# Mutating a helical minibinder against RNA polymerase sigma-70

The surface this binder covers on RNA polymerase subunit sigma-70 has two distinct parts. One is an acidic helix face with an exposed tyrosine. The other is a largely hydrophobic patch of methionine, isoleucine, leucine and valine, bordered by polar side chains. A 68-residue minibinder lays two helices against them.

Target sequence: MTLQELSEHYQLRAQLEKDEDILYNLRMAAIPSAHPLDGMPRAPGVSDKVGALAIAIVDMEERISYLKERIAQQEGKISAWISTIENDQTRQIFRMRFIGCLTWAEVAQVIGGRNTENGVKSVCYRYLGASPDGCGGE

Starting binder: SRVKRILRRMIRRKQRILQRLKNMIMRVIMNGKKMGERERQRALDRLLRAHFKEAMVLNRLERALAAL

The predicted pose of the binder on its target:
Amino acid sequence: MTLQELSEHYQLRAQLEKDEDILYNLRMAAIPSAHPLDGMPRAPGVSDKVGALAIAIVDMEERISYLKERIAQQEGKISAWISTIENDQTRQIFRMRFIGCLTWAEVAQVIGGRNTENGVKSVCYRYLGASPDGCGGE
Amino acid sequence: SRVKRILRRMIRRKQRILQRLKNMIMRVIMNGKKMGERERQRALDRLLRAHFKEAMVLNRLERALAAL
């Protein structure tokens, strides 16, 4: 397991969360609160906008479904690898970061004590043989 | 464990925030006649976005707890 593989998984979940936010906004824009039930026809541009919005919602729903499937396919491998980590605290940091997808600040907050954001990040990078500031790879 | 206990505490705090936001949304809906229509709509938009953003954070915390 490499830092690149784990980081890509984290980014897939981050993208899913972003796309769910976009879908929420599209659905809010699609609520016809300003349209009466039997209102006058609007300009052709408005009718085209409603159709375009419906297509955008369907496209976003499909993209979200695809992301969820990719995440599910990878998560089993990543979870199994994390379970091989012998040190309890190191294993918990990896689970919170790369399965829960917490920010490094959130992970540090949960671990507590003298653990800092950079400290918990360093734990993961050292375990993987990577350094954000060293000569090693990512 | 201590890590799980801290995470459960954070989750409970977020759940309470979400319930408070839901109650505020319901109050704006029920008492909206006392506000201007534009003011009411702005308040609802703000509260609904806050509720959605907090729910996303709660989902991350719950997934983290389930992974431990």

All structures and binding outcomes here come from computed predictions of the interface, not from measurements. Each step mutates the template, meaning the best binder so far, and is judged against it.

## Step 1: Val3 to Met, Arg63 to Phe

The variant with Val3 to Met and Arg63 to Phe is expected to bind less tightly than the template. On the binder's first helix, Met3 reaches target Gln89 and Val110 but gives up Met96. On the second, Arg63 hydrogen bonds to the target backbone at Ile99 and Gly100, which a phenyl ring cannot do, and Phe63 only grazes the surface. Either loss could matter.

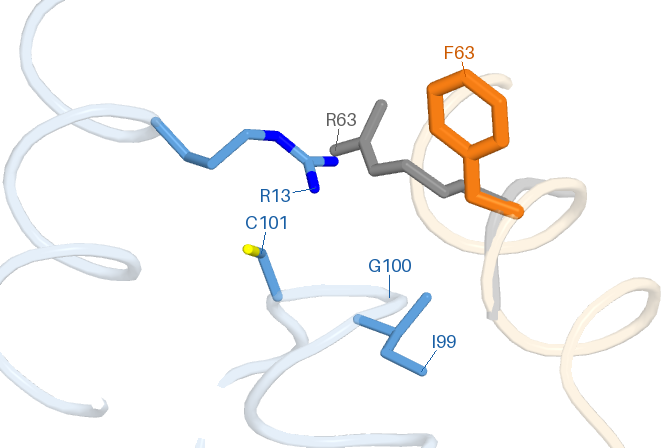
Arg63 to Phe near target Arg13, Ile99 and Gly100, with the old side chain gray, the new one orange and target residues blue. Throughout, dashed lines are the polar contacts of just the one model drawn; the text follows the consensus of the predictions, so the two can differ.

## Step 2: Arg49 to Asp, Phe52 to Asp

Predicted binding after Arg49 to Asp and Phe52 to Asp is far worse than the template's. Arg49 hydrogen bonds to target Asn25, and Phe52 rests against Asp21 and Tyr24. The variant has no reliable docked position, plausibly because it trades those contacts for carboxylates facing an acidic helix.

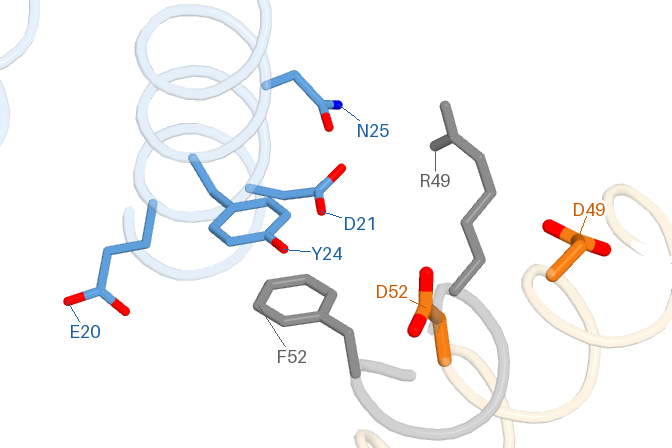
Arg49 to Asp and Phe52 to Asp, with target Glu20, Asp21, Tyr24 and Asn25.

## Step 3: Phe52 to Met, Ala67 to Gly

Phe52 to Met with Ala67 to Gly likely disfavors complex formation, with a large predicted drop. Met52 keeps the ring's target partners, Asp21 and Tyr24, but offers no flat face. Gly67 retains the backbone hydrogen bond to target Arg95 while losing contact with Ile99, and binder Ala64 parts from target Leu102. Glycine may also loosen the end of the helix.

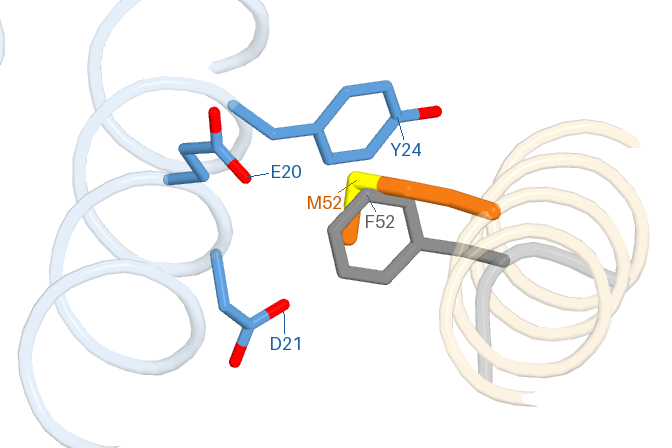
Phe52 to Met beside target Glu20, Asp21 and Tyr24.

## Step 4: Ser1 to Thr

Bottom line on Ser1 to Thr: predicted binding is essentially unaffected. Either side chain just brushes target Gln92 from the binder's N-terminus, so an extra methyl has little to act on. The template keeps serine.

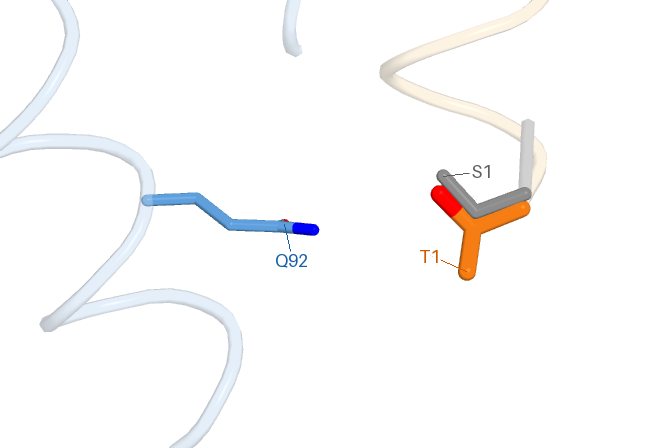
Ser1 to Thr near target Gln92.

## Step 5: Ala67 to Met

When Ala67 to Met enters the template, predicted binding falls sharply. Alanine tucks against target Ile99, with its backbone bonded to Arg95, whereas the methionine variant cannot be placed with confidence. The helix probably lies too close to the target here for a long side chain.

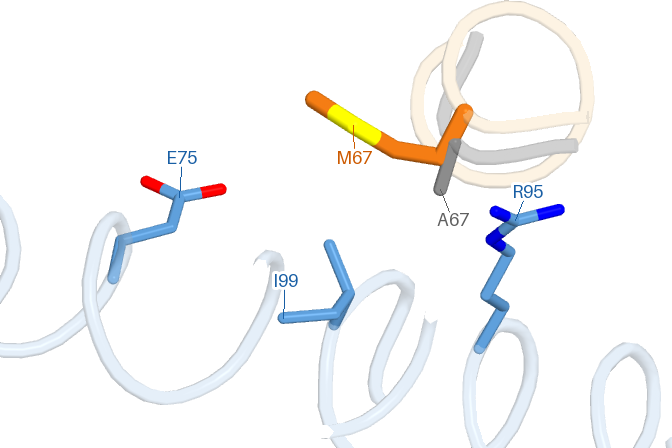
Ala67 to Met among target Glu75, Arg95 and Ile99.

## Step 6: Met10 to Lys, Phe52 to Tyr

The variant with Met10 to Lys and Phe52 to Tyr is predicted to bind about as well as the template. Lys10 still leans on target Val110 but loses Gln109. Tyr52 preserves the ring contacts and adds a hydrogen bond to the backbone of target Glu20. The mutations may each be neutral or may cancel, and neither is kept.

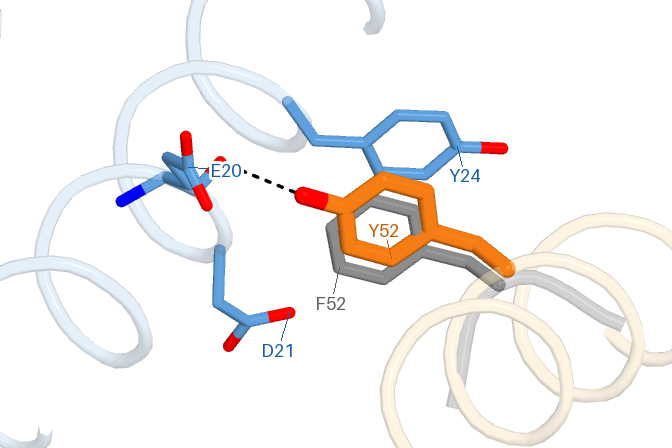
Phe52 to Tyr beside target Glu20, Asp21 and Tyr24.

## Step 7: Ile6 to Tyr, Phe52 to Lys

Computed binding after Ile6 to Tyr and Phe52 to Lys is worse than the template's. Tyr6 touches target Val110, as isoleucine does. Lysine might seem suited to an acidic helix, yet Lys52 forms no salt bridge and holds only target Tyr24, losing Asp21. That suggests shape matters at 52, though the bulkier Tyr6 could contribute.

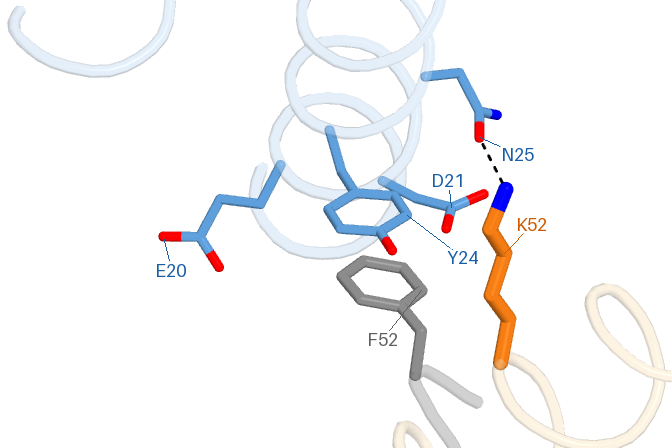
Phe52 to Lys with target Glu20, Asp21, Tyr24 and Asn25.

## Step 8: Ile6 to Val, Arg63 to Lys

Ile6 to Val with Arg63 to Lys is predicted to favor complex formation, and this becomes the template. The smaller Val6 still reaches target Val110. Lys63 gives up arginine's hydrogen bonds to the target backbone but forms a salt bridge with Glu75, while staying near Ile99 and the like-charged Arg13. The bridge is a plausible contributor, although neither mutation is tested alone.

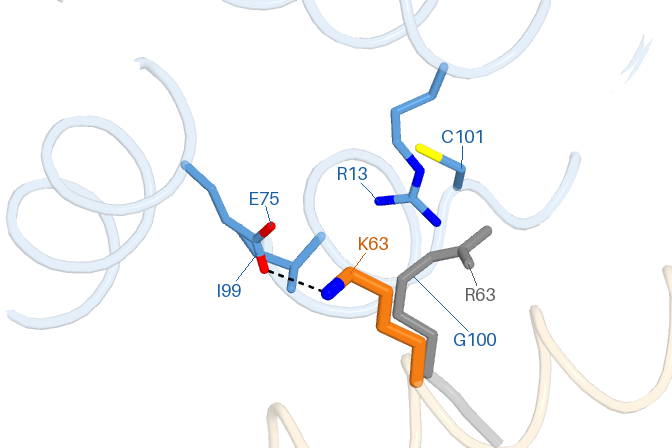
Arg63 to Lys among target Arg13, Glu75, Ile99 and Gly100.

## Step 9: Arg60 to His

Bottom line on Arg60 to His: much poorer predicted binding. Arg60 lies along target Glu17 and pairs with its charge. Histidine, shorter and mostly neutral, makes no lasting contact, and the binder docks differently. The arginine appears to anchor the second helix.

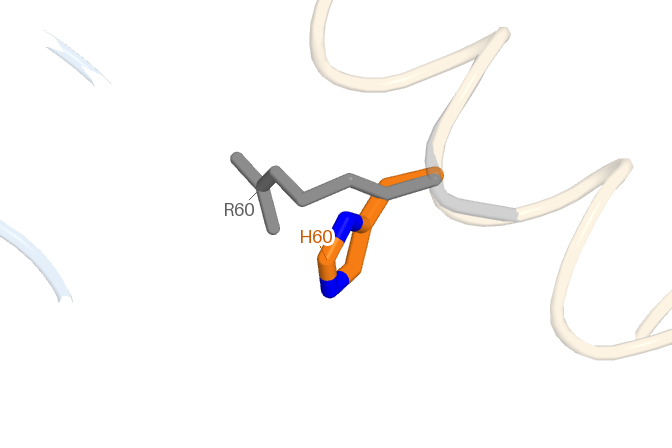
Arg60 to His, with the old binder laid onto the new pose and no target residue close enough to draw.

## Step 10: Leu48 to Arg

With Leu48 to Arg introduced, predicted binding improves, so arginine joins the template. Both residues hydrogen bond to target Tyr24 through their backbone, and the only new contact is far away, between binder Val3 and target Val110. Extra positive charge near the acidic helix may help, but the contacts don't really explain the gain.

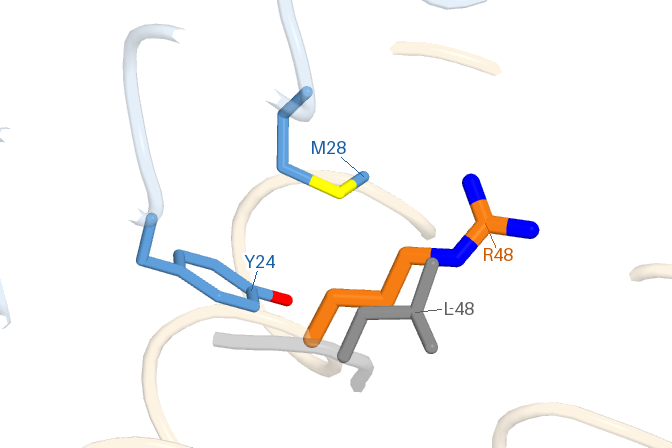
Leu48 to Arg near target Tyr24 and Met28.

## Step 11: Met56 to Phe

The Met56 to Phe variant should, by prediction, bind about as well as the template. The ring extends methionine's contact with target Glu17 to Glu20, while binder Arg48 loses its backbone bond to target Tyr24. That may be an even trade, and methionine stays for this round.

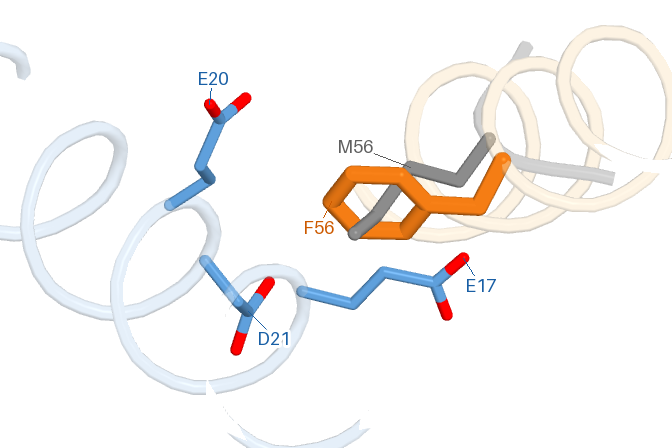
Met56 to Phe against target Glu17, Glu20 and Asp21.

## Step 12: Val3 to Gln, Arg48 to Leu

Modelled binding after Val3 to Gln and Arg48 to Leu is weaker than the template's. Val3 nestles among target Gln92, Met96 and Val110, whereas polar Gln3 keeps only Val110. The binder shifts, pulling its Ala64 off target Met96 and its Leu68 off Arg95. Leu48 keeps the backbone bond but reverses step 10, so glutamine cannot take all the blame.

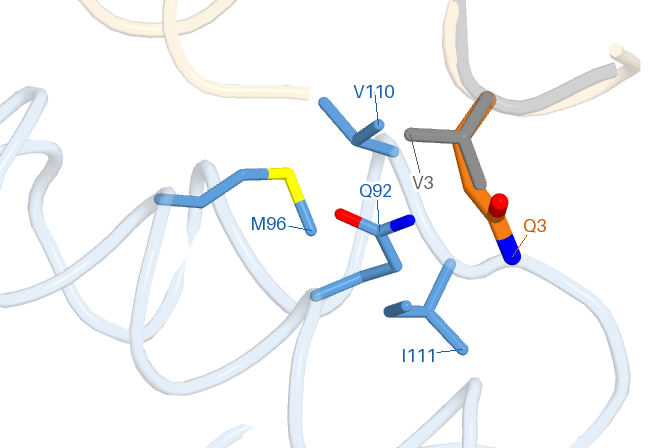
Val3 to Gln among target Gln92, Met96, Val110 and Ile111.

## Step 13: Arg49 to Tyr, Met56 to Phe

Arg49 to Tyr with Met56 to Phe likely favors complex formation in the prediction, and both enter the template. Arg49 by now only skims target Tyr24 and Asn25. Tyr49 packs against target Asp21 and Tyr24, hydrogen bonds to Asp21, and takes over from binder Arg48 in making a backbone bond to Tyr24. Phe56 again spans target Glu17 and Glu20. Since it is neutral alone on the same template, the gain points to Tyr49, at least in this pairing.

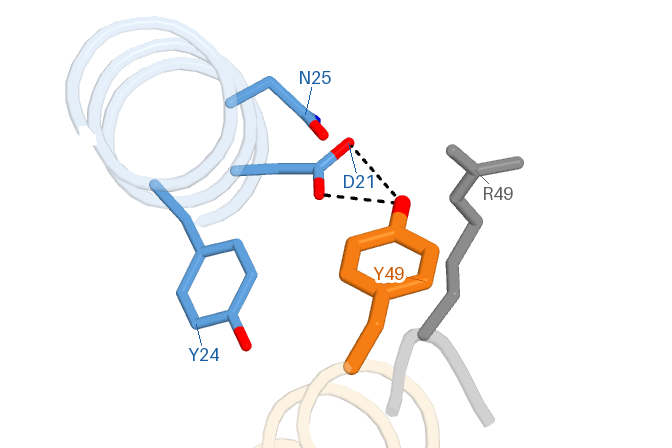
Arg49 to Tyr beside target Asp21, Tyr24 and Asn25.

## Step 14: Arg13 to His, Leu61 to Pro

Bottom line on the binder's Arg13 to His and Leu61 to Pro: far poorer predicted binding. Position 13 has no stable target contact either way. Pro61 nearly loses leucine's hold on target Leu102, and binder Met10 and Phe56 shed contacts too. Proline lacks the backbone NH a helix needs, so distortion is the likeliest explanation.

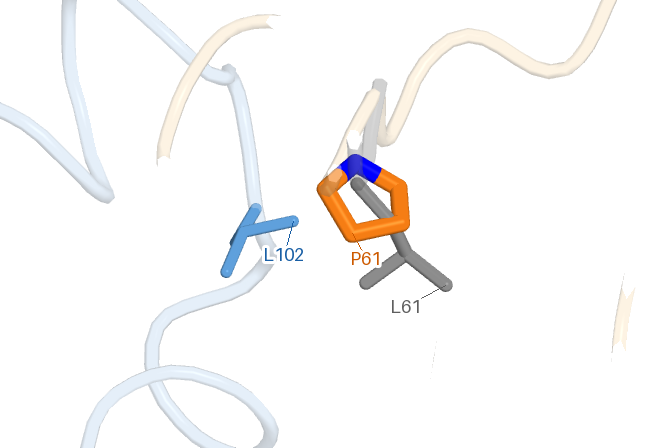
Leu61 to Pro near target Leu102.

## Step 15: Ala64 to Leu, Ala67 to Met

When Ala64 to Leu and Ala67 to Met are introduced, computed binding declines steeply. Leu64 keeps target Met96 but trades Leu102 for Arg95 and Gly100. Met67 touches target Ile99 and loses the backbone bond to Arg95. Binder Val3, Leu7 and Met10 also lose contacts, as though the added bulk props the first helix away. Met67 is already costly alone in step 5, so leucine's share is unclear.

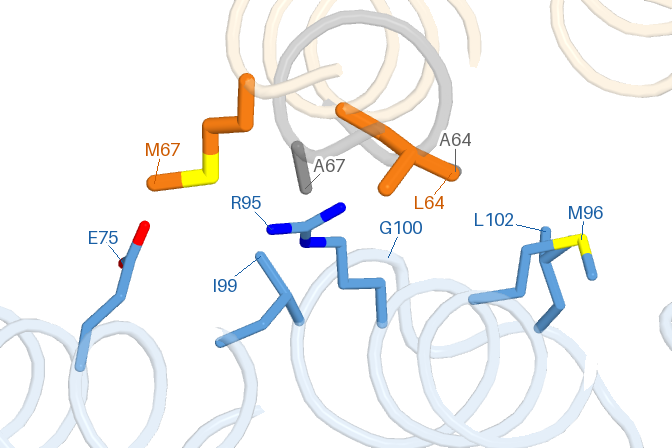
Ala64 to Leu and Ala67 to Met with target Arg95, Met96, Ile99 and Leu102.

## Step 16: Ala64 to Lys

The Ala64 to Lys variant is expected to bind far less tightly than the template. Alanine's methyl fits against target Met96 and Leu102, and with lysine no convincing arrangement of the complex emerges. A long, charged side chain probably suits neither the space nor its greasy walls.

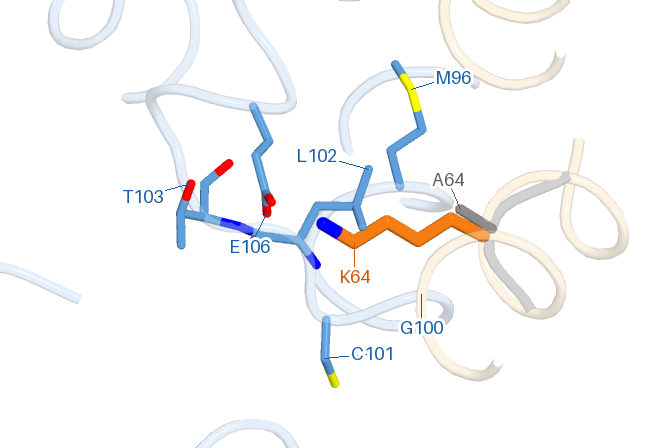
Ala64 to Lys, with the variant laid onto the earlier design's pose near target Met96, Gly100 and Leu102.

## Step 17: Met10 to Gln, Phe56 to Glu

Predicted binding after Met10 to Gln and Phe56 to Glu is worse than the template's. Gln10 hardly reaches target Gln109 and Val110, where methionine packs. Glu56 replaces the ring's contacts with a negative charge beside target Glu17 and Glu20. Repulsion and thinner packing could both contribute.

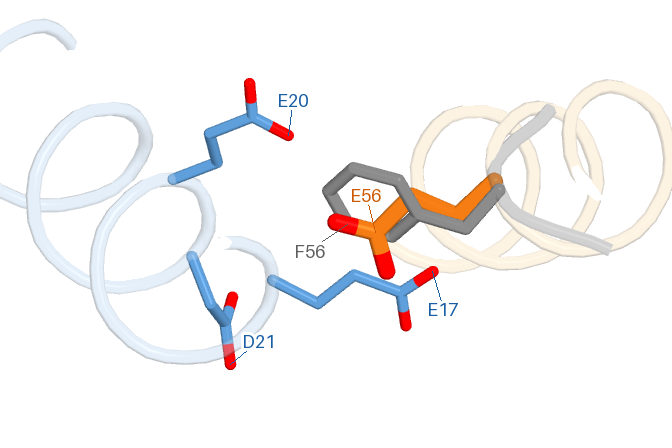
Phe56 to Glu facing target Glu17, Glu20 and Asp21.

## Step 18: Leu7 to Ala, Val57 to Tyr

Leu7 to Ala with Val57 to Tyr is predicted to strongly disfavor complex formation. Ala7 is almost out of reach of leucine's partner, target Val110. Val57 makes no consistent target contact, and Tyr57 merely grazes target Glu17, while binder Arg60 loses its packing against target Glu17 and Cys101. A gap at 7 and crowding at 57 may both unsettle the fit.

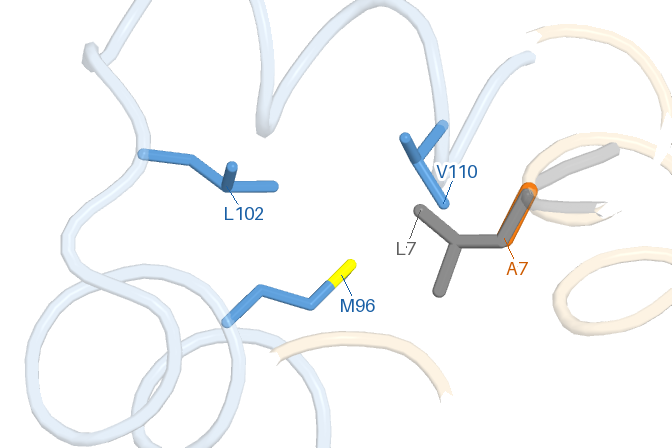
Leu7 to Ala near target Met96, Leu102 and Val110.

## The resulting binder

The best design is the template from step 13, carrying Ile6 to Val, Leu48 to Arg, Arg49 to Tyr, Met56 to Phe and Arg63 to Lys. Its interface is modelled with confidence, and its predicted binding is far better than the starting binder's.

Final binder: SRVKRVLRRMIRRKQRILQRLKNMIMRVIMNGKKMGERERQRALDRLRYAHFKEAFVLNRLEKALAAL

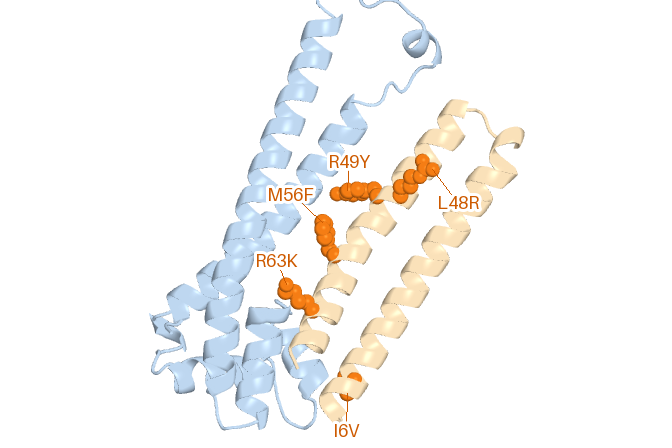
The whole final complex, with the target pale blue, the binder pale orange and side chains that differ from the start as orange spheres.

## What this target wants

Along the target's acidic helix, the predictions favor rings backed by positive charges. Binder Tyr49 and Phe52 cover target Asp21 and Tyr24, while binder Arg60 and the unvaried Lys53 pair with target Glu17 and Asp21, respectively. Position 56 accepts methionine or phenylalanine, and arginine beats leucine at 48 for unclear reasons.

On the hydrophobic patch, they favor a close fit: alanine at binder positions 64 and 67, with Val3, Val6, Leu7, Met10 and Leu61 supplying nonpolar contacts around target Met96, Leu102 and Val110. Binder Lys63 can reach target Glu75 at the rim. Support for these residues, other than the alanines, comes from contacts and paired mutations.

The clearest things to avoid are histidine at binder position 60 and long side chains at 64 or 67. Less directly, the predictions also argue against carboxylates facing the acidic helix, removing the ring at 52, and proline within the second helix.